# Variants of an antibody Fv against a Lactobacillaceae Spx protein

Target sequence: MIRLYTQSSCHSSRVARQWLEAHGIEFKEKNFSVDSPTVQDLKRILSLTEHGVDDIISARSKDYPEIAPKLPEMPLNEALKLLCDHPKLLRRPIIISDSKIQVGFNEDDIRQFIPRPVRRLKFNALLSRLDGNTGDHIINKRMVE

Starting Fv: VH: QVQLQESGPGLVKPSETLSLTCTVSGFSVSDGSWHWVRQAPGKGLEWLGVINTRRITNYNTPFTSRLTISVDTSKNQFSLKLSSVTAADTAVYYCARIDGLDVDHWGQGTLVTVSS VL: EIVLTQSPDFQSVTPKEKVTITCRASQSVGTNLHWYQQKPDQSPKLLIKHASTLESGIPSRFSGSGSGTDFTLTINSLEAEDAATYYCQQMYAVPLTFGQGTKLEIK

Predicted complex (target, then binder):
């Protein structure tokens, strides 16, 4: 399941949504400007980050100078609640699957969310034809032609 | 289990203030978004407003001058006040926790009749 | 404000038949469209989130499709218990809005 976390009036969020739609990728969107973030949302996102909170906050936010210095000094749940109360501090968009994350929009990196099963089946079918030992009419075309 | 229960007077006189409370159990009102929705008899669902985790409210446009939504964290409740009611405000009122990615939780609804 | 227009307003349906309900938004809502079922004297019940995601515990005869402005709820083989009013609802922008509802009755 792919989750797209967005905010209103964000060009990168709009582009990410359009990219996923154009590629026929199923996703659930939560717009933090309409549908406030919860502690559970942030725990889910942070579980996929390499450096925790630092990977998801924006140093360019108006709220950063006041709030960011406080975050290391608080218990985790209190820090997450504070971030929920200041969603504009969060980088946007955030895209996650069960195992993958992208913070912000990058056209090359978003391709990590394309499903792999079809490519694997096509590769295995090609290998079967090259081996020439099994299958149907595929075996009959292993050479020449 | 998360449960929501509406309470308040079932009858309100015209021009007075309709006041309802939603009691939440199994979850903190300090987390999530808390909504009021109503349904006039034989009519569709009408969203009234929400109070969010920052205690910022958003009200549906027709209600901006009459509606107040508030939270009492000590009682784990959120409330609705609708001033200057008329017969058009007769409806079943629902409280709800609605999230874009999580399951919904709705109260059973309470009928409020506006009548002399 | 985003207006959601459902079609039909009312439909009388024979059990085991396929039912299709549409919802059209006045502007794009992406996939932030949800479907609710409401039986008489009951609270609304969420069936489908994000246009096509079936909620836990909802029978697989229910499905949803669409994005942008045009959405469809399908009941593949209607059962008697499906007699209810159905609403679409958008969560793309404030104010949140519902469709006017589609009432299904059993013939």
């Amino acid at each position: 399941m792919i989750r797209l976390y967005t905010q209103s009036s964000c060009h990168s969020s709009r582009v990410a949504r359009q990219w996923l739609e154009a590629h026929g990728i199923e996703f659930k969107e939560k717009n933090f400007s309409v549908d406030s973030p919860t502690v559970q949302d942030l725990k889910r996102i942070l579980s996929l980050t390499e450096h925790g909170v630092d990977d998801i906050i924006s140093a360019r936010s108006k709220d950063y100078p006041e709030i960011a210095p406080k975050l290391p000094e608080m218990p985790l749940n209190e820090a997450l609640k504070l971030l929920c109360d200041h969603p504009k501090l969060l980088r946007r968009p955030i895209i996650i699957s069960d195992s993958k994350i992208q913070v912000g929009f990058n056209e090359d990196d978003i391709r990590q969310f394309i499903p792999r099963p079809v490519r694997r089946l096509k590769f295995n079918a090609l290998l079967s034809r090259l081996d020439g030992n099994t299958g149907d009419h595929i075996i009959n075309k292993r050479m020449v032609e | 289990q998360v449960q929501l229960q509406e309470s308040g007077p079932g009858l309100v006189k015209p021009s007075e203030t309709l006041s309802l409370t939603c009691t939440v159990s199994g979850f903190s009102v300090s987390d999530g978004s808390w909504h009021w929705v109503r349904q006039a008899p034989g009519k569709g669902l009408e969203w009234l407003g929400v109070i969010n985790t920052r205690r910022i409210t958003n009200y549906n446009t027709p209600f901006t001058s009459r509606l107040t939504i508030s939270v009492d964290t000590s009682k784990n409740q959120f409330s609705l006040k609708l001033s200057s009611v008329t017969a058009a405000d007769t409806a079943v009122y629902y409280c709800a926790r609605i999230d874009g990615l999580d399951v919904d939780h709705w109260g059973q609804g309470t009928l409020v009749t506006v009548s002399s | 404000e985003i207006v959601l227009t459902q079609s039909p307003d009312f439909q009388s349906v024979t059990p085991k038949e396929k039912v299709t309900i549409t919802c059209r938004a006045s502007q794009s809502v992406g996939t932030n469209l949800h479907w609710y079922q409401q039986k008489p004297d009951q609270s609304p019940k969420l069936l489908i989130k994000h246009a096509s995601t079936l909620e836990s515990g909802i029978p697989s005869r229910f499905s949803g499709s669409g994005s942008g402005t045009d959405f469809t709820l399908t009941i593949n083989s209607l059962e008697a218990e499906d007699a209810a009013t159905y609403y679409c609802q958008q969560m793309y922008a404030v104010p949140l809005t519902f469709g006017q509802g589609t009432k299904l009755e059993i013939k």

The target is an RNA polymerase-binding regulatory protein from Lactobacillaceae, in the Spx subfamily of the arsenate reductase (ArsC) family. The site spans strand residues R3, Y5 and K28 to K30, loop residues M1, I25 to F27 and V34 to T38, and helical residues including R17, E21, V39, D41, K81, D85 and P87.

Every binding outcome and structure here comes from prediction, not measurement. Binder residues are marked VH or VL, unmarked residues belong to the target, and numbering is sequential along each chain. The starting Fv has no reliable placement on the target.

## VH L101N

The predicted effect of VH L101N, in CDR-H3, is negative. A hydrophobic side chain becomes a polar amide, but neither design docks with enough certainty for contacts to explain the drop. The start remains the best design so far.

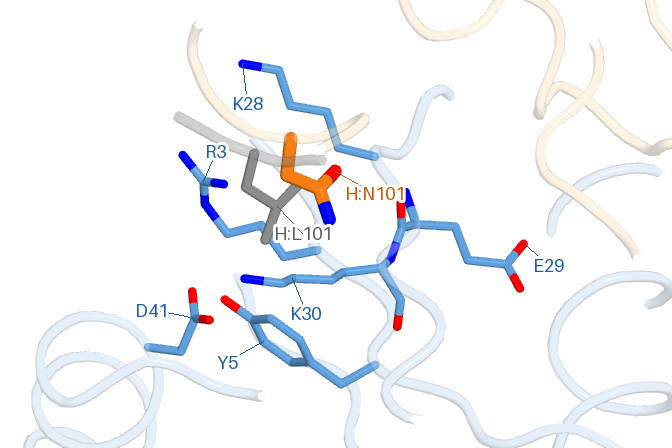
VH L101N, with the old side chain in gray, the new one in orange, and target residues including R3, Y5, K28 and K30 in blue. These views use one predicted model apiece and draw its polar contacts as dashes; some don't hold up in repeat predictions, and the text doesn't count them.

## VL T31I and VL N32S

Together, VL T31I and VL N32S have a negative predicted effect. In CDR-L1, the first trades a hydroxyl for hydrophobic bulk and the second shortens a polar side chain. No dependable pose is available to explain the result, and both are dropped.

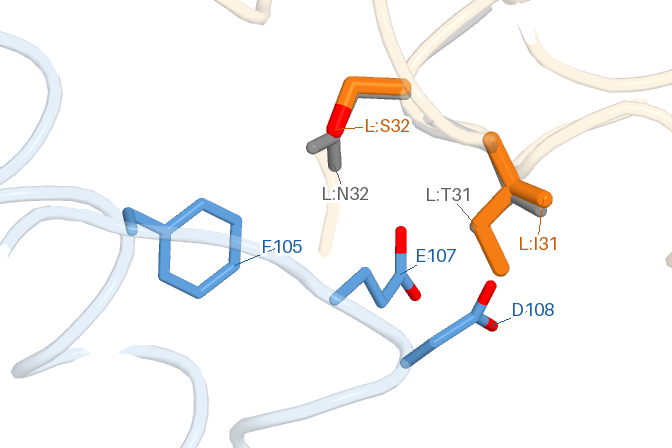
VL T31I and VL N32S near target F105, E107 and D108, with the old binder laid onto the new pose.

## VL G30S

For VL G30S, the predicted effect is strongly positive, and this variant becomes the best design so far. The Fv now takes a well-defined position, with the CDR-L1 serine just reaching R17, E21 and E29. Such light contact hardly explains so large a gain. Serine may restrain a loop that glycine leaves flexible, while offering a hydroxyl to a charged patch.

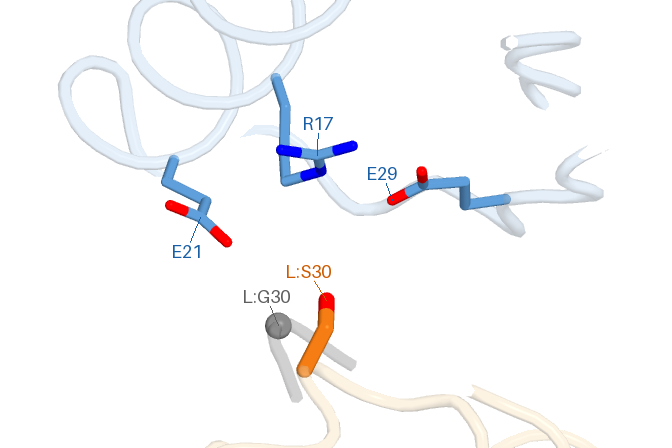
VL G30S beside target R17, E21 and E29.

## VH D99Y and VL Y92T

Combining VH D99Y with VL Y92T has a strongly negative predicted effect, and neither is kept. VH D99, in CDR-H3, forms a salt bridge with K30, while VL Y92, in CDR-L3, only grazes V34. The variant has no reliable pose. The missing charge is a plausible cause, though the two changes are not separated.

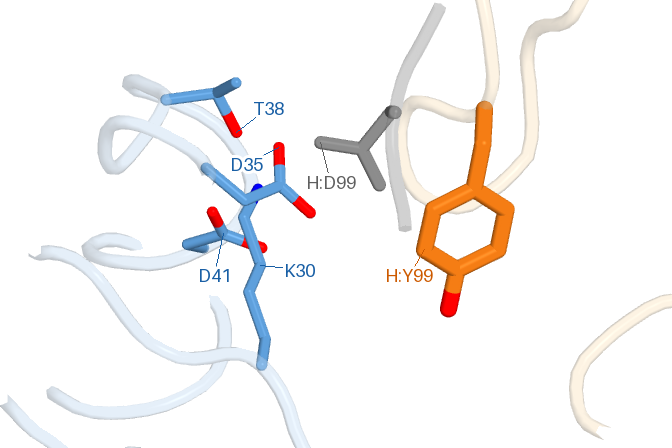
VH D99Y among target K30, D35, T38 and D41, with the variant laid onto the earlier design's pose.

## VH D99W

VH D99W has a strongly negative predicted effect, so aspartate stays. That aspartate lies close to the like charges of D35 and D41, yet replacing it with a neutral ring leaves the docking uncertain. Losing the K30 salt bridge, adding bulk, or both apparently outweigh any relief from repulsion.

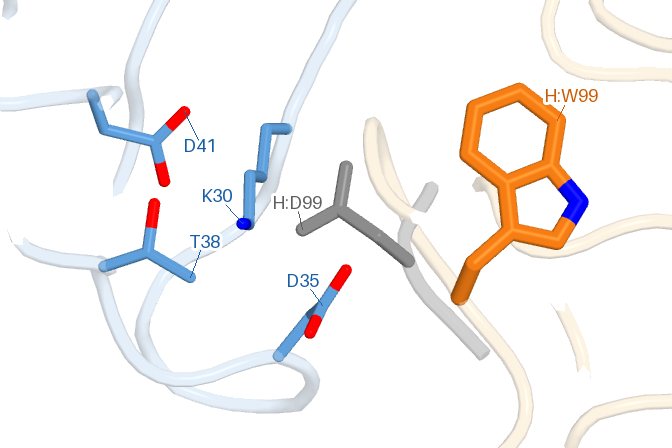
VH D99W with target K30, D35, T38 and D41.

## VH L101F and VL M91A

The predicted effect of VH L101F with VL M91A is strongly negative, and the pair is set aside. In the best design so far, VH L101 rests against R3, Y5, K28 and K30, and VL M91 in CDR-L3 lies against D35. The variant cannot be placed reliably. The ring could crowd the strands or alanine could leave a gap, and this variant cannot tell which.

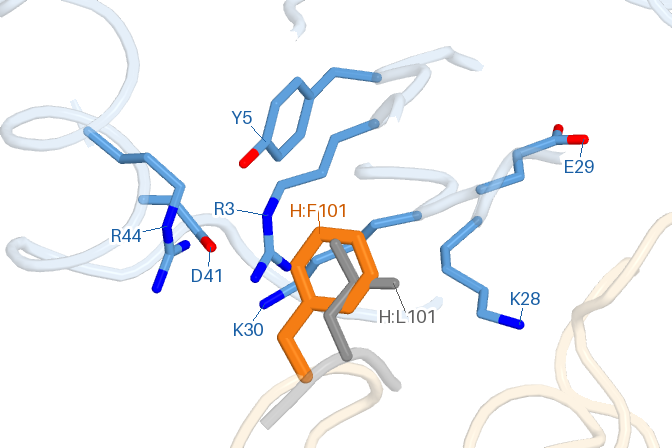
VH L101F with target residues including R3, Y5, K28, K30 and R44.

## VH G100D and VL K49E

With VH G100D and VL K49E, the predicted effect is strongly negative, and both are discarded. The backbone of VH G100 in CDR-H3 hydrogen-bonds to D35, and framework residue VL K49 brushes K28. After the changes, no clear pose remains. A carboxylate beside D35 may be repelled, although the framework charge reversal could also contribute.

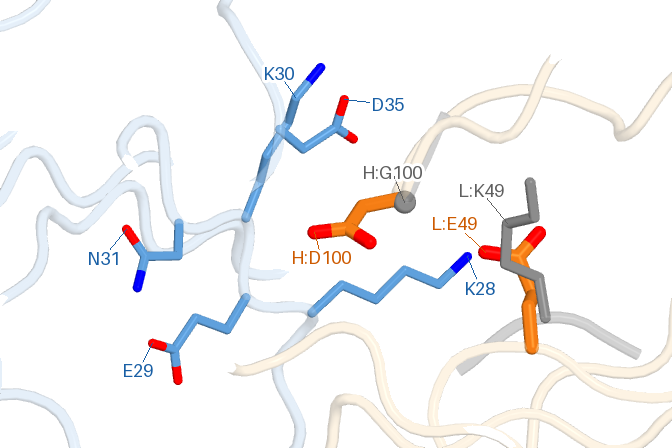
VH G100D and VL K49E with target K28, E29, K30, N31 and D35.

## VH L101Q

VH L101Q gives a strongly negative predicted effect, so leucine is retained. Its packing against R3, Y5, K28 and K30 gives way to an uncertain pose. Despite their charged tips, arginine and lysine have hydrocarbon stems, which together with the tyrosine ring probably favor a nonpolar partner. The asparagine result fits that reading.

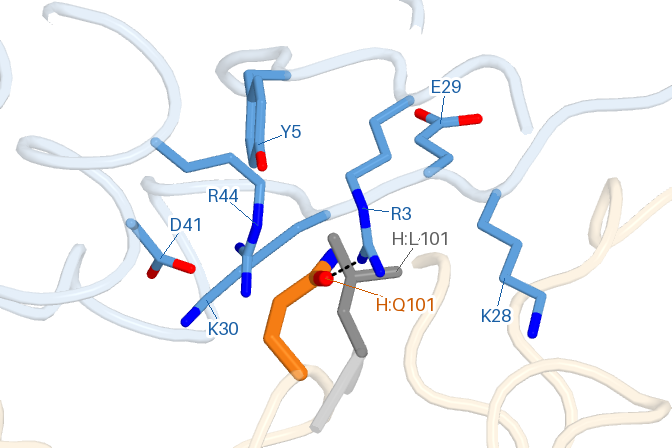
VH L101Q facing target residues including R3, Y5, K28 and K30.

## VH R97H

The predicted effect of VH R97H is strongly negative, and the change is dropped. This arginine at the base of CDR-H3 makes only glancing contact with T38, too little to explain why the histidine variant lacks a dependable pose. Arginine may support the loop's shape or balance nearby acidic groups.

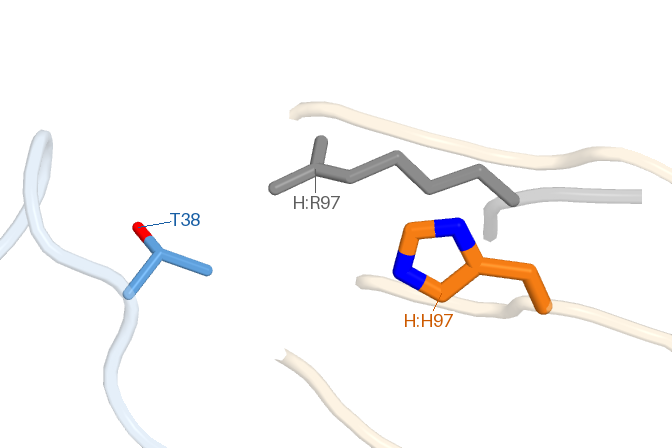
VH R97H next to target T38.

## VL S30G and VL M91L

Pairing VL S30G with VL M91L produces a strongly negative predicted effect, and neither carries forward. One removes the serine near R17, E21 and E29, and the other puts a branched side chain where methionine meets D35. The pose is again unresolved, as in the earlier designs with glycine here, so the reversion may be enough to explain it. The leucine's own effect is unknown.

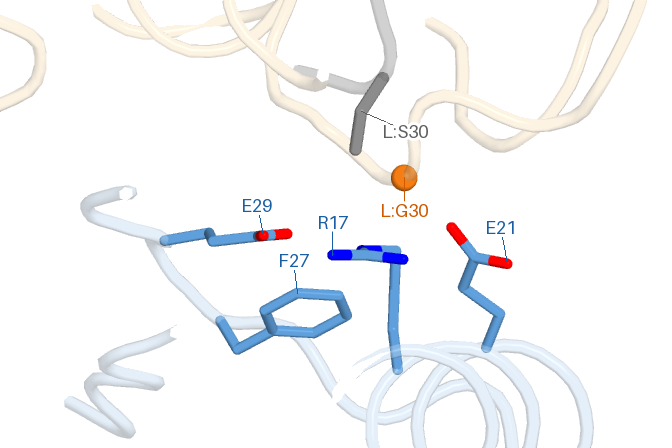
VL S30G with target R17, E21, F27 and E29.

## VH D99G and VL A93I

For VH D99G plus VL A93I, the predicted effect is strongly negative, and both are rejected. Glycine removes the salt-bridge partner of K30 and may loosen CDR-H3, while isoleucine enlarges a CDR-L3 residue that skims V34. No trustworthy pose results. All the replacements of VH D99 are consistent with a need for its charge, though only tryptophan is tested alone.

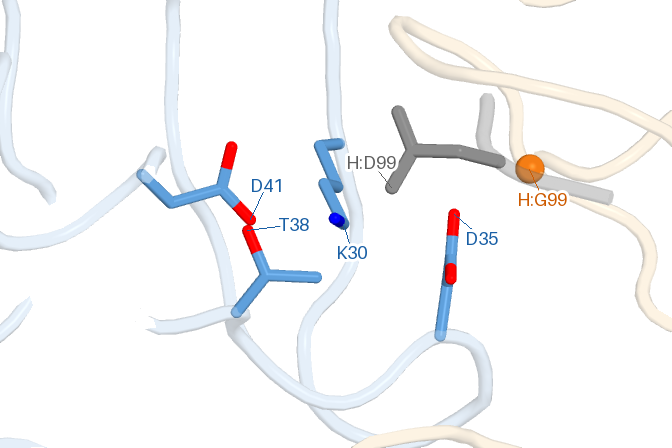
VH D99G among target K30, D35, T38 and D41.

## VL T31M

VL T31M has a positive predicted effect and joins VL G30S in the best design so far. Threonine at this CDR-L1 position scarcely reaches F27, whereas methionine packs against both E26 and F27. Its longer, flexible side chain probably covers nonpolar surface on that target loop which threonine leaves open.

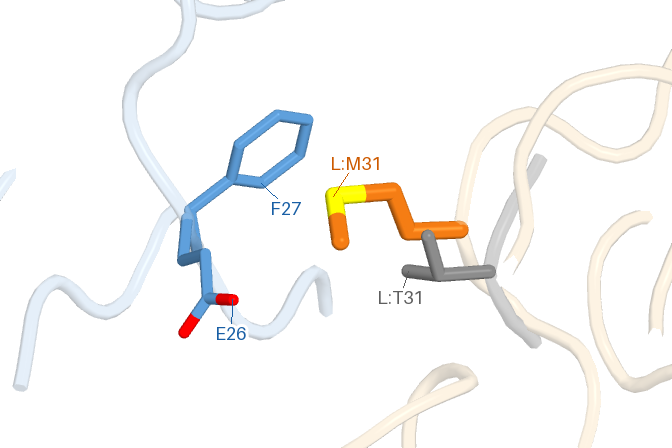
VL T31M beside target E26 and F27.

## VH D31R

The predicted effect of VH D31R is strongly negative, so aspartate remains. This CDR-H1 residue sits against T38 and V39 and hydrogen-bonds to the V39 backbone, whereas the arginine variant has no settled pose. A short carboxylate suits the exposed backbone amides at the start of a helix, and a long cation probably cannot fill that role.

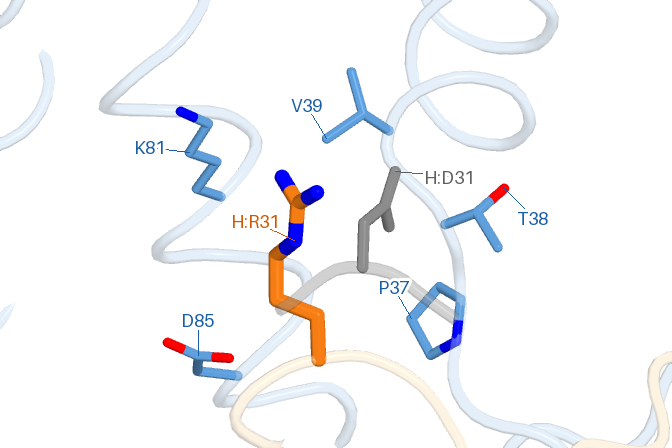
VH D31R with target P37, T38, V39, K81 and D85.

## VL S52R

VL S52R is about neutral in its predicted effect and is not adopted. Both serine and arginine at this CDR-L2 position make only marginal contact with E26. An opposite charge nearby does not guarantee a salt bridge, and none forms in the model.

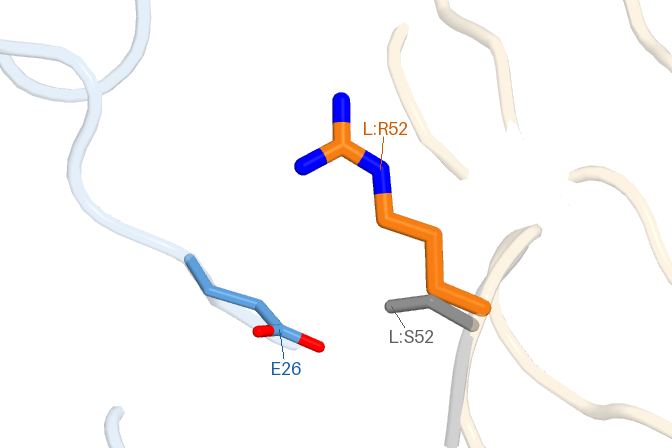
VL S52R near target E26.

## VH S33N and VH G100S

Made together, VH S33N and VH G100S have a positive predicted effect, and both enter the best design so far. In CDR-H1, VH S33 only grazes D35 and S36. Asparagine reaches further, hydrogen-bonding to D35 and the S36 backbone and packing against S36.

In CDR-H3, VH S100 keeps the backbone hydrogen bond to D35, adds one from its side chain, and rests against K30. Elsewhere, VH D31 loses its packing on T38. Neutral donors around the D35 carboxylate plausibly explain the gain, but neither change can be credited alone.

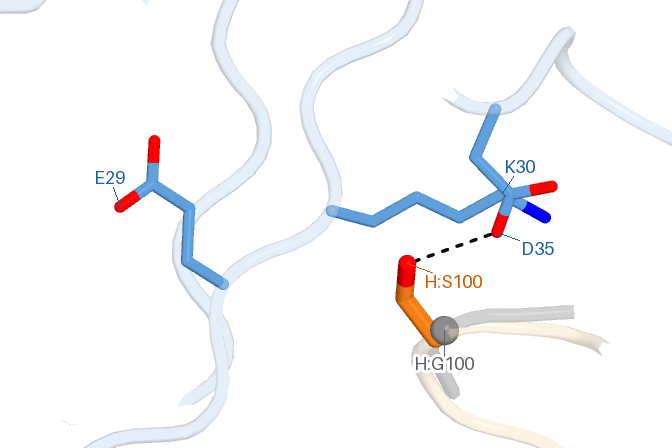
VH G100S with target E29, K30 and D35.

## VH S100F

With VH S100F the predicted effect is strongly negative, and serine stays. Phenylalanine has no hydroxyl to offer D35 and brings a large ring to where serine fits against K30. The docking becomes unreliable, suggesting that this position has little room to spare.

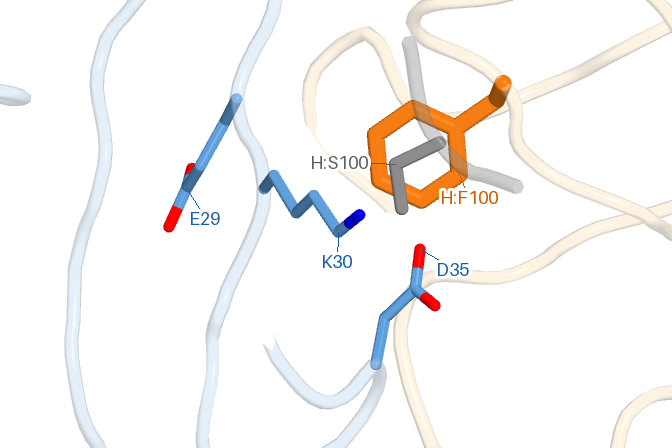
VH S100F with target E29, K30 and D35.

## VH L101F

On its own, VH L101F has an essentially neutral predicted effect, so leucine is kept. In the best design so far, leucine packs against Y5, K28 and K30. Phenylalanine also reaches R3 and E29, and VH D31 regains its contact with T38, without a net benefit. This tolerance points to VL M91A as the likelier cause of the earlier paired loss, although the surrounding design now differs.

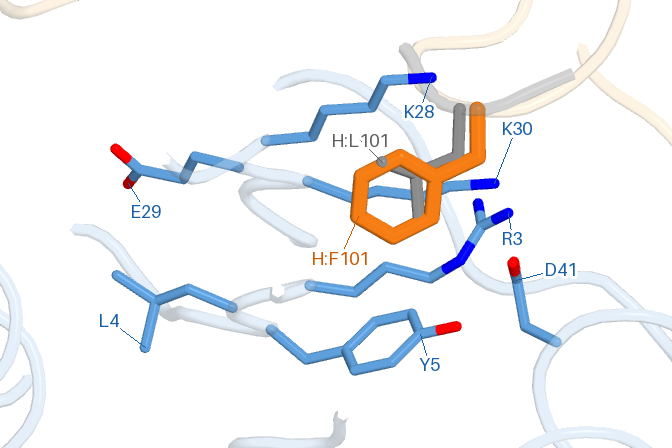
VH L101F with target residues including R3, Y5, K28, E29 and K30.

## The final design

The best design overall carries VH S33N, VH G100S, VL G30S and VL T31M. Their combined predicted effect relative to the start is strongly positive, and the interface is modelled with confidence.

Final Fv: VH: QVQLQESGPGLVKPSETLSLTCTVSGFSVSDGNWHWVRQAPGKGLEWLGVINTRRITNYNTPFTSRLTISVDTSKNQFSLKLSSVTAADTAVYYCARIDSLDVDHWGQGTLVTVSS VL: EIVLTQSPDFQSVTPKEKVTITCRASQSVSMNLHWYQQKPDQSPKLLIKHASTLESGIPSRFSGSGSGTDFTLTINSLEAEDAATYYCQQMYAVPLTFGQGTKLEIK

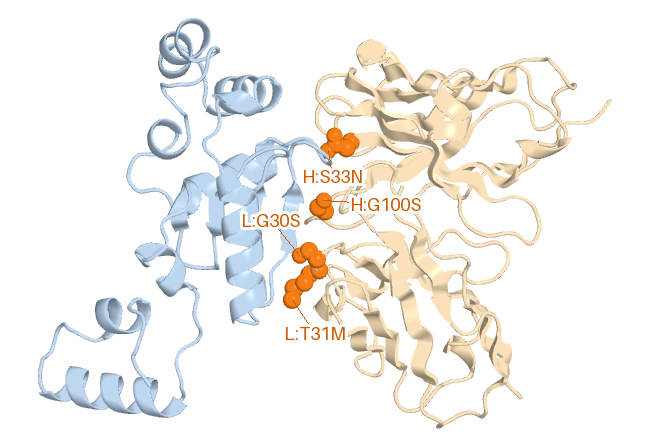
The whole final complex, with the target in pale blue, the binder in pale orange, and side chains that differ from the start as orange spheres.

## What this target wants from a binder

Around K30, D35 and S36, the predictions favor compact polar side chains: an aspartate at VH 99 to pair with K30, and neutral hydrogen-bonding groups at VH N33, VH N52 and VH S100. Beside them, the strand surface of Y5, K28 and K30 suits a hydrophobic residue at VH 101, either leucine or phenylalanine. VL M91 packs against D35, and VL V94 against V34.

In CDR-L1, the models prefer serine at VL 30, which hydrogen-bonds to E21 in the final complex, and methionine at VL 31 to reach E26 and F27. Other contacts are modelled but never varied: VL H50 with K28 and E29, VL T53 with M1 and K28, VH S30 with K81, and VH R54 with D85 and P87.

The predictions disfavor glycine at VL 30, bulky rings at VH 99 or VH 100, and polar amides at VH 101, and they tentatively argue against shortening VL M91. They also favor keeping VH D31 over arginine and VH R97 over histidine, even though neither is a main contact in the final interface.